User: The target is a late competence development ComFB family protein from Thermithiobacillus: MEFENVHNYFEHLVFNQVRKQLQDVSQDFCEDVACVALNSLPPRYVRQSVDLLFYMSIEESKEMEGRVEAAVTQAIEYVSTRMRDREGI

The starting binder is a nanobody: QVQLVESGGGLVQAGGSLRLSCAASGRTLSKYLIGWFRQAPGKEREFVAAIIWSDGTTYYADSVKGRFTISRDNAKNTVYLQMNSLKPEDTAVYYCAALEGGYGSIYRAFEWTYWGQGTQVTVSS

Folding the sequences together gives this model.
């Protein structure tokens, strides 16, 4: 029994937003940001199926975009601050 | 990962036709929509058309219905956009995109997972 079609809705959206907001930074930093951003968003697992198209309205999609953008922005600040704090120890 | 490569763009007179191609590679496409967005200068990417790979169901923006036809060729892993009765308003960079099925709105570019590099379509009067 395989679960290849069960995915977190936010996963690719966060990855795309990280690529949009960050350039010329380490892979490790980007991955830390992605993890923090995903962990700050509510869990939203979906079955990958074309039968679920049109589930979200355009207005809901715009709201989700704002939430993902903010989550990544806040994650960048959090990870950056933690790296500075570790250096100050 | 799905890789998308567009071709077929160019300059055409109003009333003319073009066919865009989008070659897809990487994963099996059966769980994907493949579609087209376009972006005119100073505007956001706008939905044009999409096709469900597995069963061939199509969706169109109102502005292109009756003029554009999206289709697929399973053997070539390629999606086509046949654009007829072209207008200057159709001038844009046309992007092929892929959407993994899910809860998102297909009409918003934000929801789409993979993107090609784009091909320019210019319609002169």
């Amino acid at each position: 029994m395989e679960f290849e079609n069960v995915h977190n809705y936010f996963e690719h959206l966060v990855f795309n937003q990280v690529r949009k907001q960050l350039q010329d930074v380490s892979q490790d930093f980007c991955e830390d940001v992605a993890c923090v951003a995903l962990n700050s968003l509510p869990p939203r697992y979906v079955r990958q199926s074309v039968d679920l198209l049109f589930y979200m309205s355009i207005e809901e999609s715009k709201e989700m975009e704002g939430r993902v953008e903010a989550a990544v922005t806040q994650a960048i600040e959090y990870v950056s601050t933690r790296m500075r704090d570790r250096e100050g120890i | 990962q799905v890789q998308l490569v567009e071709s077929g763009g160019g300059l055409v007179q109003a009333g003319g036709s073009l066919r865009l191609s989008c070659a897809a590679s990487g994963r099996t496409l059966s769980k994907y929509l493949i579609g087209w967005f376009r972006q005119a200068p100073g505007k956001e990417r706008e939905f044009v058309a999409a096709i469900i790979w597995s069963d061939g169901t199509t969706y169109y923006a109102d502005s292109v219905k009756g003029r554009f036809t999206i289709s697929r060729d399973n053997a070539k892993n390629t999606v086509y956009l046949q654009m007829n009765s072209l207008k200057p308003e159709d001038t844009a960079v046309y992007y092929c995109a892929a959407l993994e099925g899910g809860y998102g709105s297909i009409y918003r570019a934000f929801e789409w997972t993979y993107w090609g590099q784009g091909t320019q379509v210019t319609v002169s009067s």

Where do they meet?

Model: The nanobody's binding loops, chiefly CDR3, cover a target surface comprising the strand and loop from Val46 to Ser57 and helical residues including His12, Leu13, Ser61 and Glu65. Numbering is sequential along each chain, with no antibody scheme. All structures and effects here are a model's predictions, plausible but untested by experiment.

User: What comes of changing the binder's arginine 108 to tyrosine, phenylalanine 110 to tyrosine and glutamate 111 to serine?

Model: This is expected to hurt greatly, leaving no reliable pose. In the starting CDR3, Arg108 forms a salt bridge with target Glu65, Phe110 rests against target Leu13, Met64, Glu65 and Val68, and Glu111 hydrogen-bonds to target Tyr9 and Ser61. Disturbing all three probably undoes the fit against the helices.

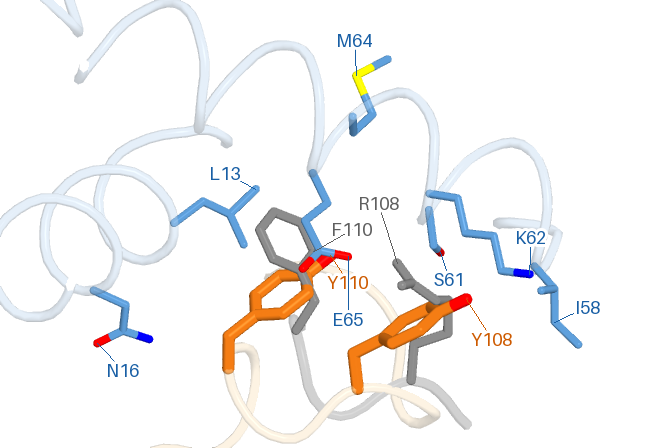
Tyrosines at binder positions 108 and 110 near target Leu13 and Glu65, with old side chains gray, new ones orange and target residues blue. Throughout, dashed lines are the polar contacts of just the one model drawn; the description keeps to bonds found in a majority of the models.

User: And leucine 33 to glutamine, serine 105 to isoleucine and isoleucine 106 to serine?

Model: Binding is predicted to weaken sharply, and placement becomes uncertain. Binder Leu33 and Ile106 touch target Leu53 and Phe54 respectively, hydrophobic partners that may suit polar replacements poorly.

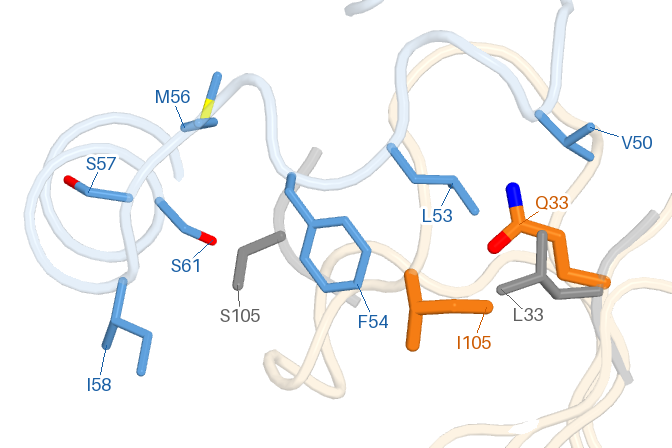
Binder Gln33 and Ile105 overlaid on the earlier pose, near target Leu53 and Met56.

User: Tyrosine 103 to threonine with threonine 113 to glutamine?

Model: Predicted binding is about unchanged, so the start remains the working design. Position 103 keeps target Val46 but loses Tyr55 and its backbone hydrogen bond with Met56. Binder Gln113 still touches target His12, and new backbone hydrogen bonds from positions 112 and 113 to target Asn16 may compensate.

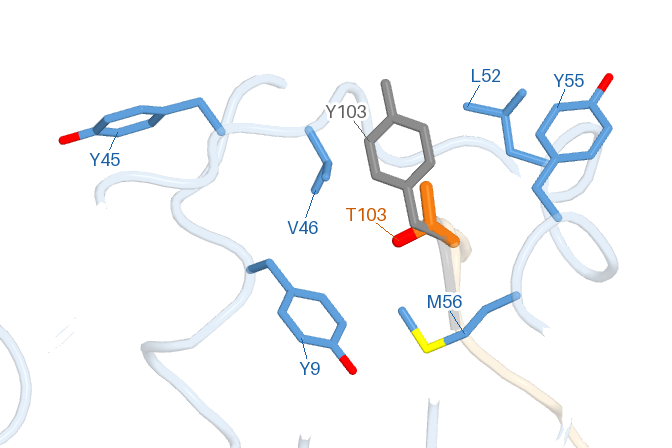
Tyrosine 103 to threonine, near target Val46, Tyr55 and Met56.

User: Tyrosine 32 to asparagine with glutamate 111 to aspartate?

Model: The pair is expected to make little difference and is not kept. Asn32 gains a hydrogen bond to target Gln48, while the shorter Asp111 holds target Ser61 but loses Tyr9. Binder Tyr114 picks up target His12, and the backbone bond to target Met56 disappears, suggesting an even trade.

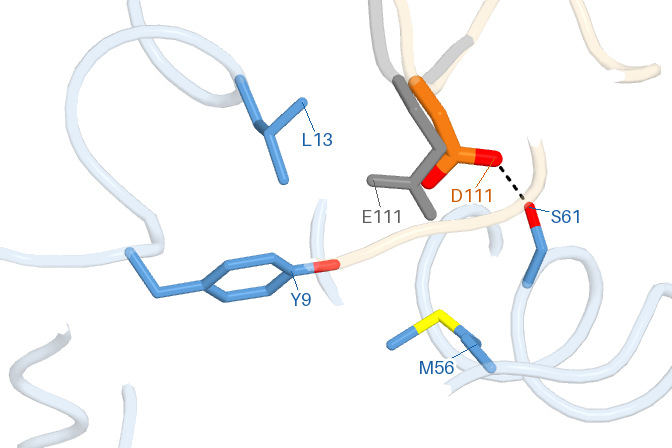
Glutamate 111 to aspartate, near target Tyr9 and Ser61.

User: What about phenylalanine 110 to histidine and threonine 113 to serine?

Model: This mutant is a far poorer predicted binder, without a dependable pose. Polar histidine may suit Phe110's largely hydrophobic patch badly, and serine offers target His12 less surface.

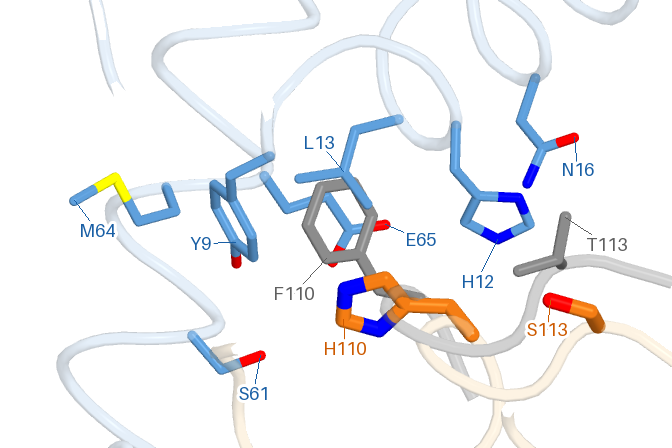
New binder residues His110 and Ser113, near target His12, Leu13 and Met64.

User: Glycine 101 to arginine and phenylalanine 110 to glycine?

Model: They are predicted to destabilize the complex severely, leaving its geometry unresolved. Glycine removes the ring that covers the helices, while arginine may crowd the target loop around Ser49.

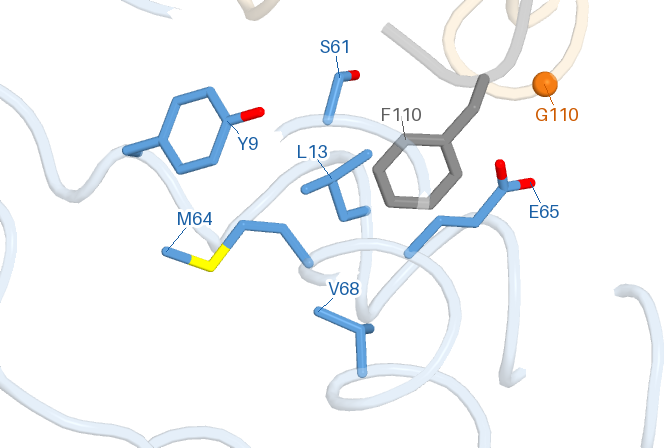
Phenylalanine 110 to glycine, near target Leu13, Met64 and Val68.

User: Leucine 33 to phenylalanine, glycine 102 to leucine and arginine 108 to glutamine?

Model: These are predicted to strengthen binding greatly, and the mutant becomes the working design. In CDR1, Phe33 exchanges target Leu53 for Val50, Leu52 and Tyr55. Leu102 lies against target His7, Val46 and Gln48, whereas glycine only grazed the surface. Gln108 replaces the salt bridge to target Glu65 with a hydrogen bond. The added packing plausibly outweighs losses such as binder Ile106's contact with target Phe54, though no single mutation can be credited.

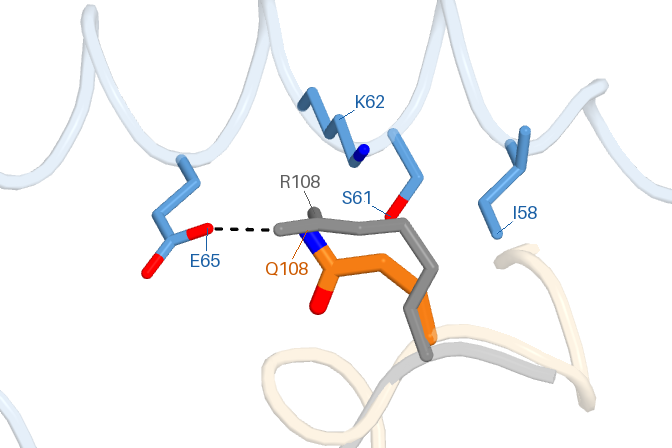
Arginine 108 to glutamine, near target Ser61, Lys62 and Glu65.

User: Tyrosine 32 to serine and tyrosine 103 to arginine?

Model: The pair is predicted to improve binding, and both join the working design. Arg103 retains tyrosine's contacts with target Val46, Arg47, Phe54 and Met56, adds Tyr55, and hydrogen-bonds to the Arg47 backbone. Binder Gly101 also gains a backbone hydrogen bond to target Tyr55. These gains may offset bringing two positive arginines close together. Position 32 makes little contact either way.

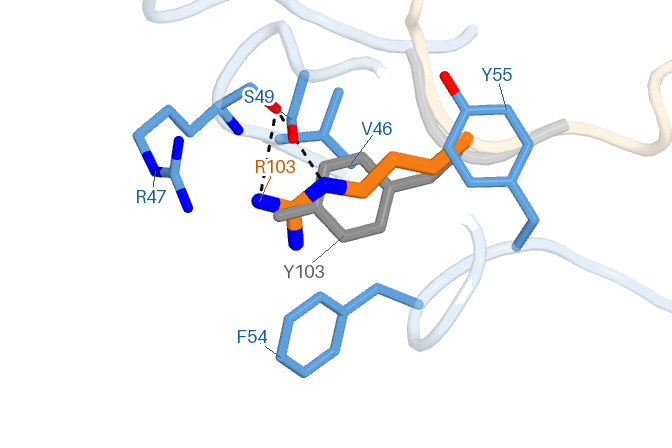
Tyrosine 103 to arginine, near target Val46, Arg47 and Tyr55.

User: Tyrosine 59 to glycine, glycine 104 to serine and threonine 113 to valine?

Model: They are expected to hurt badly, and no clear pose emerges. CDR2 loses the Tyr59 ring that meets target Leu52, and a side chain at 104 may distort CDR3.

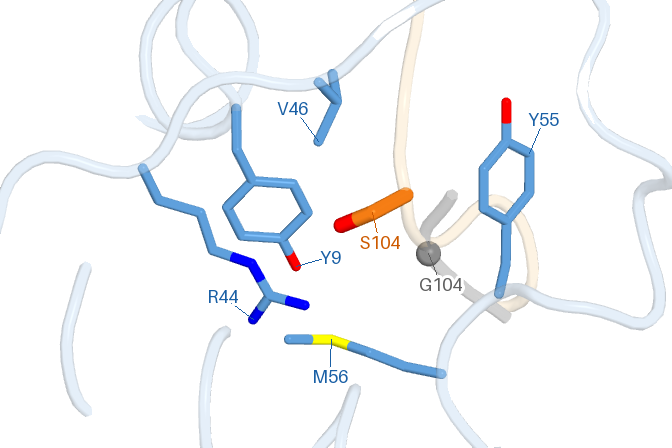
Glycine 104 to serine, near target Tyr9, Tyr55 and Met56.

User: How about glycine 101 to leucine, tyrosine 107 to lysine and tryptophan 112 to isoleucine?

Model: The result is a much poorer predicted binder that cannot be placed reliably. Gly101's backbone bonds to target Ser49 and Tyr55, a close approach that leucine may obstruct. Lysine also removes the ring resting on target Ile58.

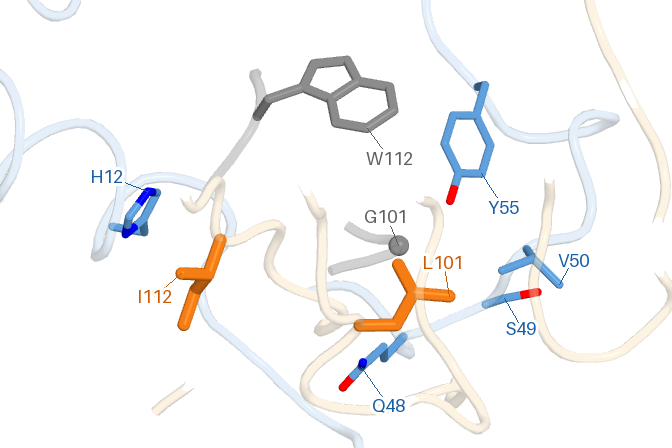
Binder Leu101 and Ile112 overlaid on the earlier pose, near target Ser49 and His12.

User: Leucine 102 to phenylalanine, serine 105 to leucine and phenylalanine 110 to leucine?

Model: These are predicted to impair binding severely, with no convincing arrangement. All three replacements are hydrophobic, so shape may be the problem. Ser105, for instance, skims target Met56 through Ile58 and may have little room to grow.

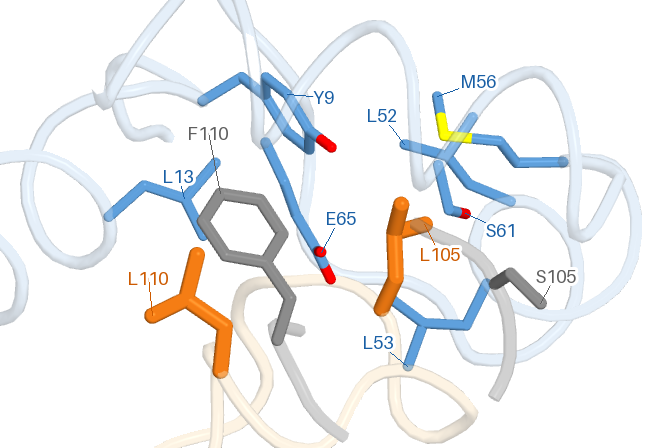
New leucines at binder positions 105 and 110, near target Met56 and Leu13.

User: Phenylalanine 33 to tryptophan and arginine 103 to phenylalanine?

Model: Binding is predicted to weaken greatly, and the pose is uncertain. Tryptophan may be too large beside target Val50, Leu52 and Tyr55, while phenylalanine cannot supply arginine's side-chain hydrogen bond.

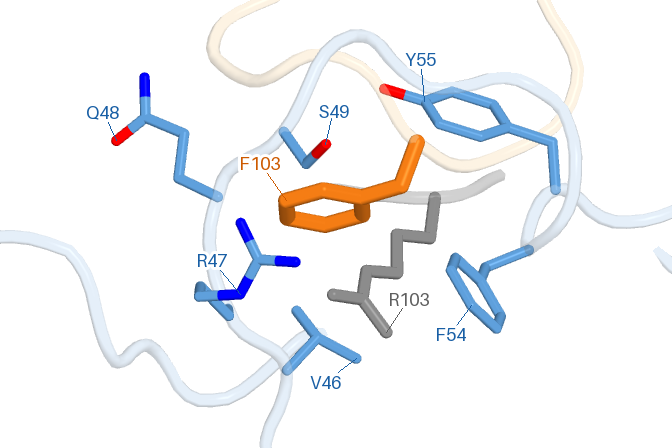
Binder Phe103 overlaid on the earlier pose, near target Arg47 and Phe54.

User: Phenylalanine 33 to leucine, tyrosine 59 to phenylalanine and serine 105 to glutamine?

Model: Together they are expected to hurt substantially. Binder Phe33 and Tyr59 both touch target Leu52, so trimming them may loosen that patch, while glutamine adds bulk near target Ser57. Without a trustworthy pose, the cause stays open.

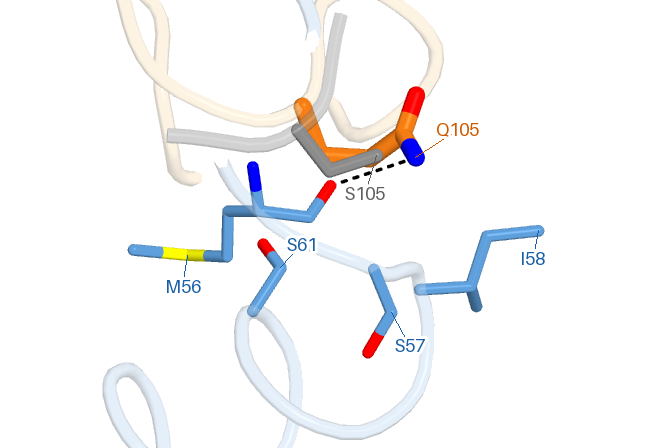
Serine 105 to glutamine, near target Met56, Ser57 and Ile58.

User: Leucine 102 to valine and arginine 103 to glutamate?

Model: This pair is predicted to destabilize the complex greatly. Val102 shifts to target Val50, Leu52 and Tyr55 and bonds with the Ser49 backbone. Glu103 gains a salt bridge to target Arg44 but loses Arg47, Phe54, Tyr55 and Met56. Binder Gly101 loses both hydrogen bonds, and Phe33 leaves target Tyr55. The new charge pair apparently cannot repay this rearrangement.

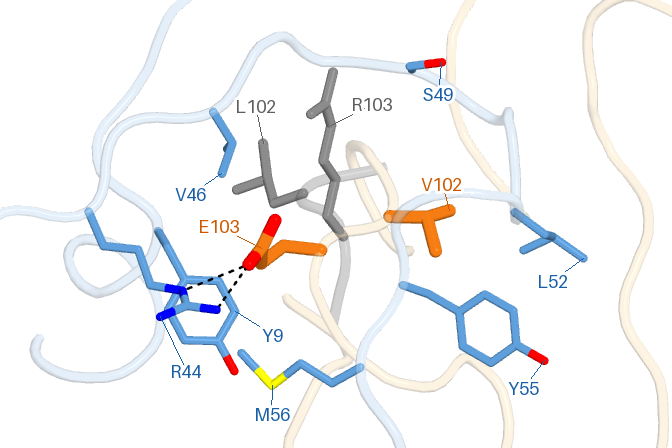
New binder residues Val102 and Glu103, near target Arg44, Val46 and Tyr55.

User: Glutamate 100 to aspartate, arginine 103 to glycine and phenylalanine 110 to leucine?

Model: That gives a far poorer predicted binder with no settled placement. Glu100 hardly reaches the target, so lost side-chain packing at 103 and 110 is the likelier explanation.

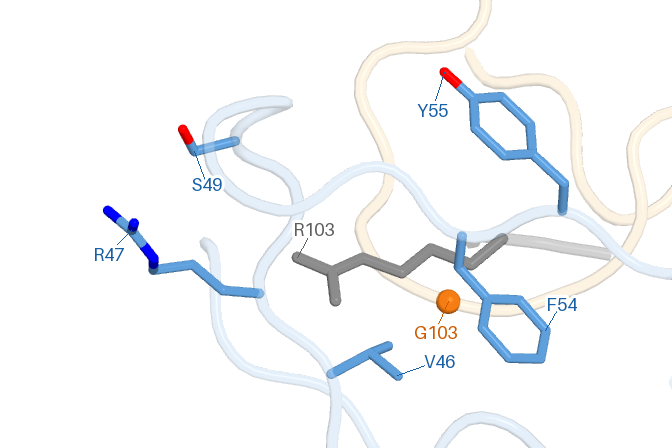
Arginine 103 to glycine, near target Val46, Arg47 and Phe54.

User: Glycine 101 to glutamate, leucine 102 to isoleucine and threonine 113 to serine?

Model: They are predicted to impair binding heavily, leaving the new contacts unknown. Glutamate may disrupt the backbone pairing with target Ser49, and isoleucine's earlier branching may fit poorly against target His7 and Val46.

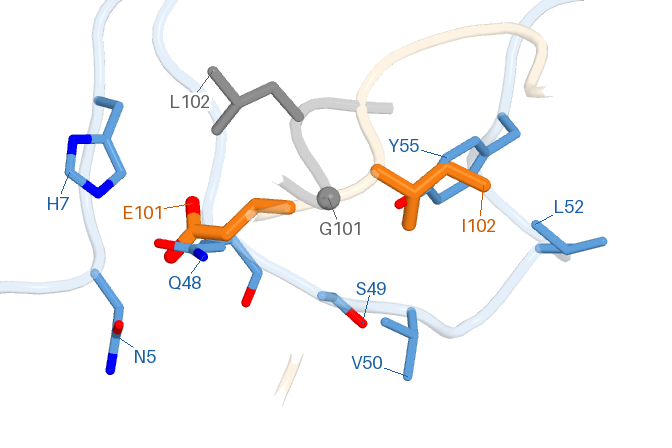
Binder Glu101 and Ile102 overlaid on the earlier pose, near target His7 and Ser49.

User: Arginine 103 to lysine, serine 105 to aspartate and isoleucine 106 to tyrosine?

Model: Binding is predicted to weaken drastically, with no credible pose. Lysine keeps the charge but lacks arginine's flat, hydrogen-bonding head. Aspartate may be costly to bury, and tyrosine may overfill Ile106's place against target Leu52 and Tyr55.

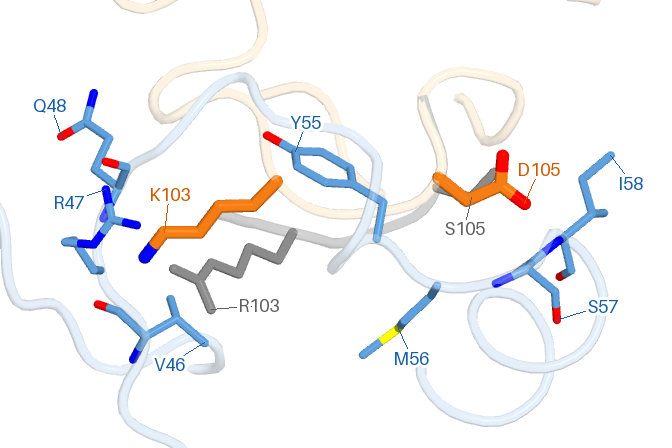
Binder Lys103 and Asp105 overlaid on the earlier pose, near target Arg47 and Ser57.

User: Glycine 101 to proline and phenylalanine 110 to aspartate?

Model: The combination is expected to hurt severely, and the binder's position is unresolved. Proline restricts the backbone and removes its hydrogen-bond donor, while aspartate would bring charge to the target's Leu13, Met64 and Val68 patch.

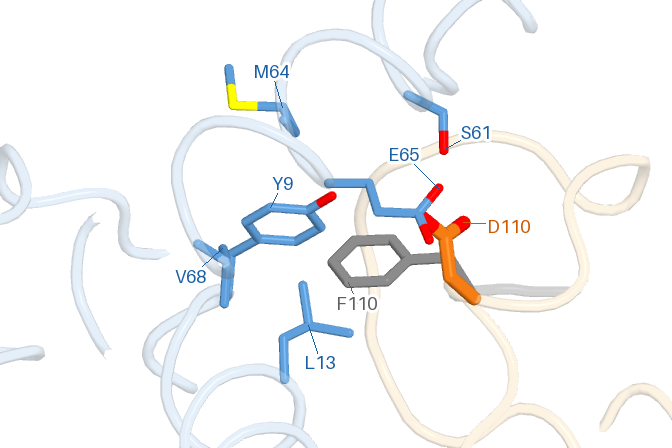
Binder Asp110 overlaid on the earlier pose, near target Leu13, Met64 and Glu65.

User: Glycine 101 to methionine, isoleucine 106 to phenylalanine and phenylalanine 110 to tyrosine?

Model: This mutant is a much poorer predicted binder, lacking a reliable pose. Each mutation enlarges a residue already touching the target, so crowding is plausible.

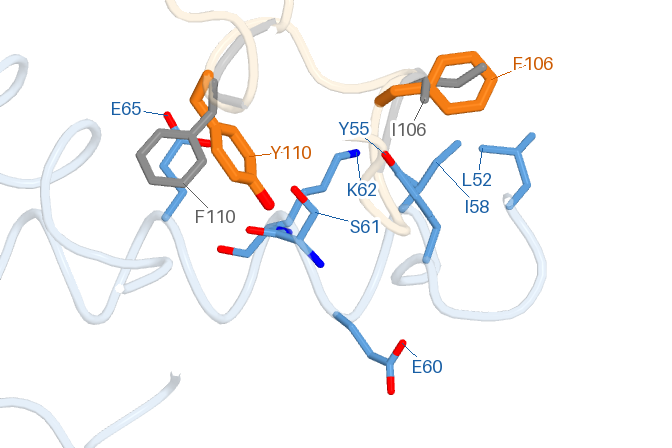
Binder Phe106 and Tyr110 overlaid on the earlier pose, near target Tyr55 and Glu65.

User: Which design comes out best?

Model: The best is the working design: QVQLVESGGGLVQAGGSLRLSCAASGRTLSKSFIGWFRQAPGKEREFVAAIIWSDGTTYYADSVKGRFTISRDNAKNTVYLQMNSLKPEDTAVYYCAALEGLRGSIYQAFEWTYWGQGTQVTVSS

It carries tyrosine 32 to serine, leucine 33 to phenylalanine, glycine 102 to leucine, tyrosine 103 to arginine and arginine 108 to glutamine. It is a far better predicted binder than the start, with moderate confidence in its interface.

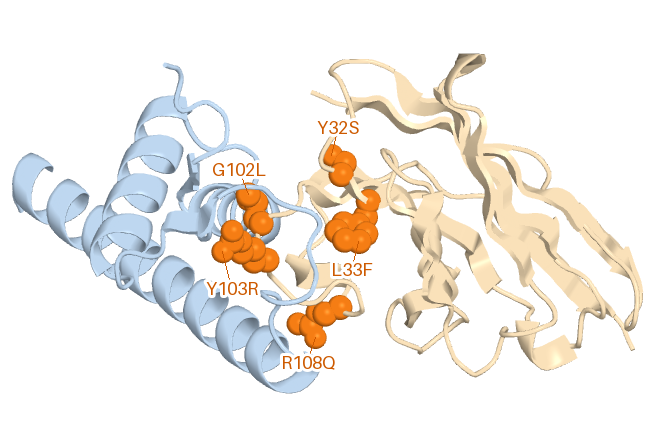
The final complex, with the target pale blue, the binder pale orange and changed side chains as orange spheres.

User: What does this target want from a binder?

Model: Along the target's strand and loop, the predictions favor fitted hydrophobic side chains: binder Phe33, Tyr59 and Ile106 around target Leu52, and binder Leu102 against target Val46. They also favor glycine at 101 for close backbone bonding, and arginine at 103 for packing combined with hydrogen bonding.

Against the helices, they favor a nonpolar ring at binder position 110, flanked by polar partners: Gln108 for target Glu65, and Glu111 for target Ser61 and nearby Tyr9.

They argue against replacing binder Phe110, enlarging Gly101 or Ser105, or assuming that similar residues can stand in for Leu102 and Arg103. Every mutant combines several mutations, so these preferences remain inferences about individual positions.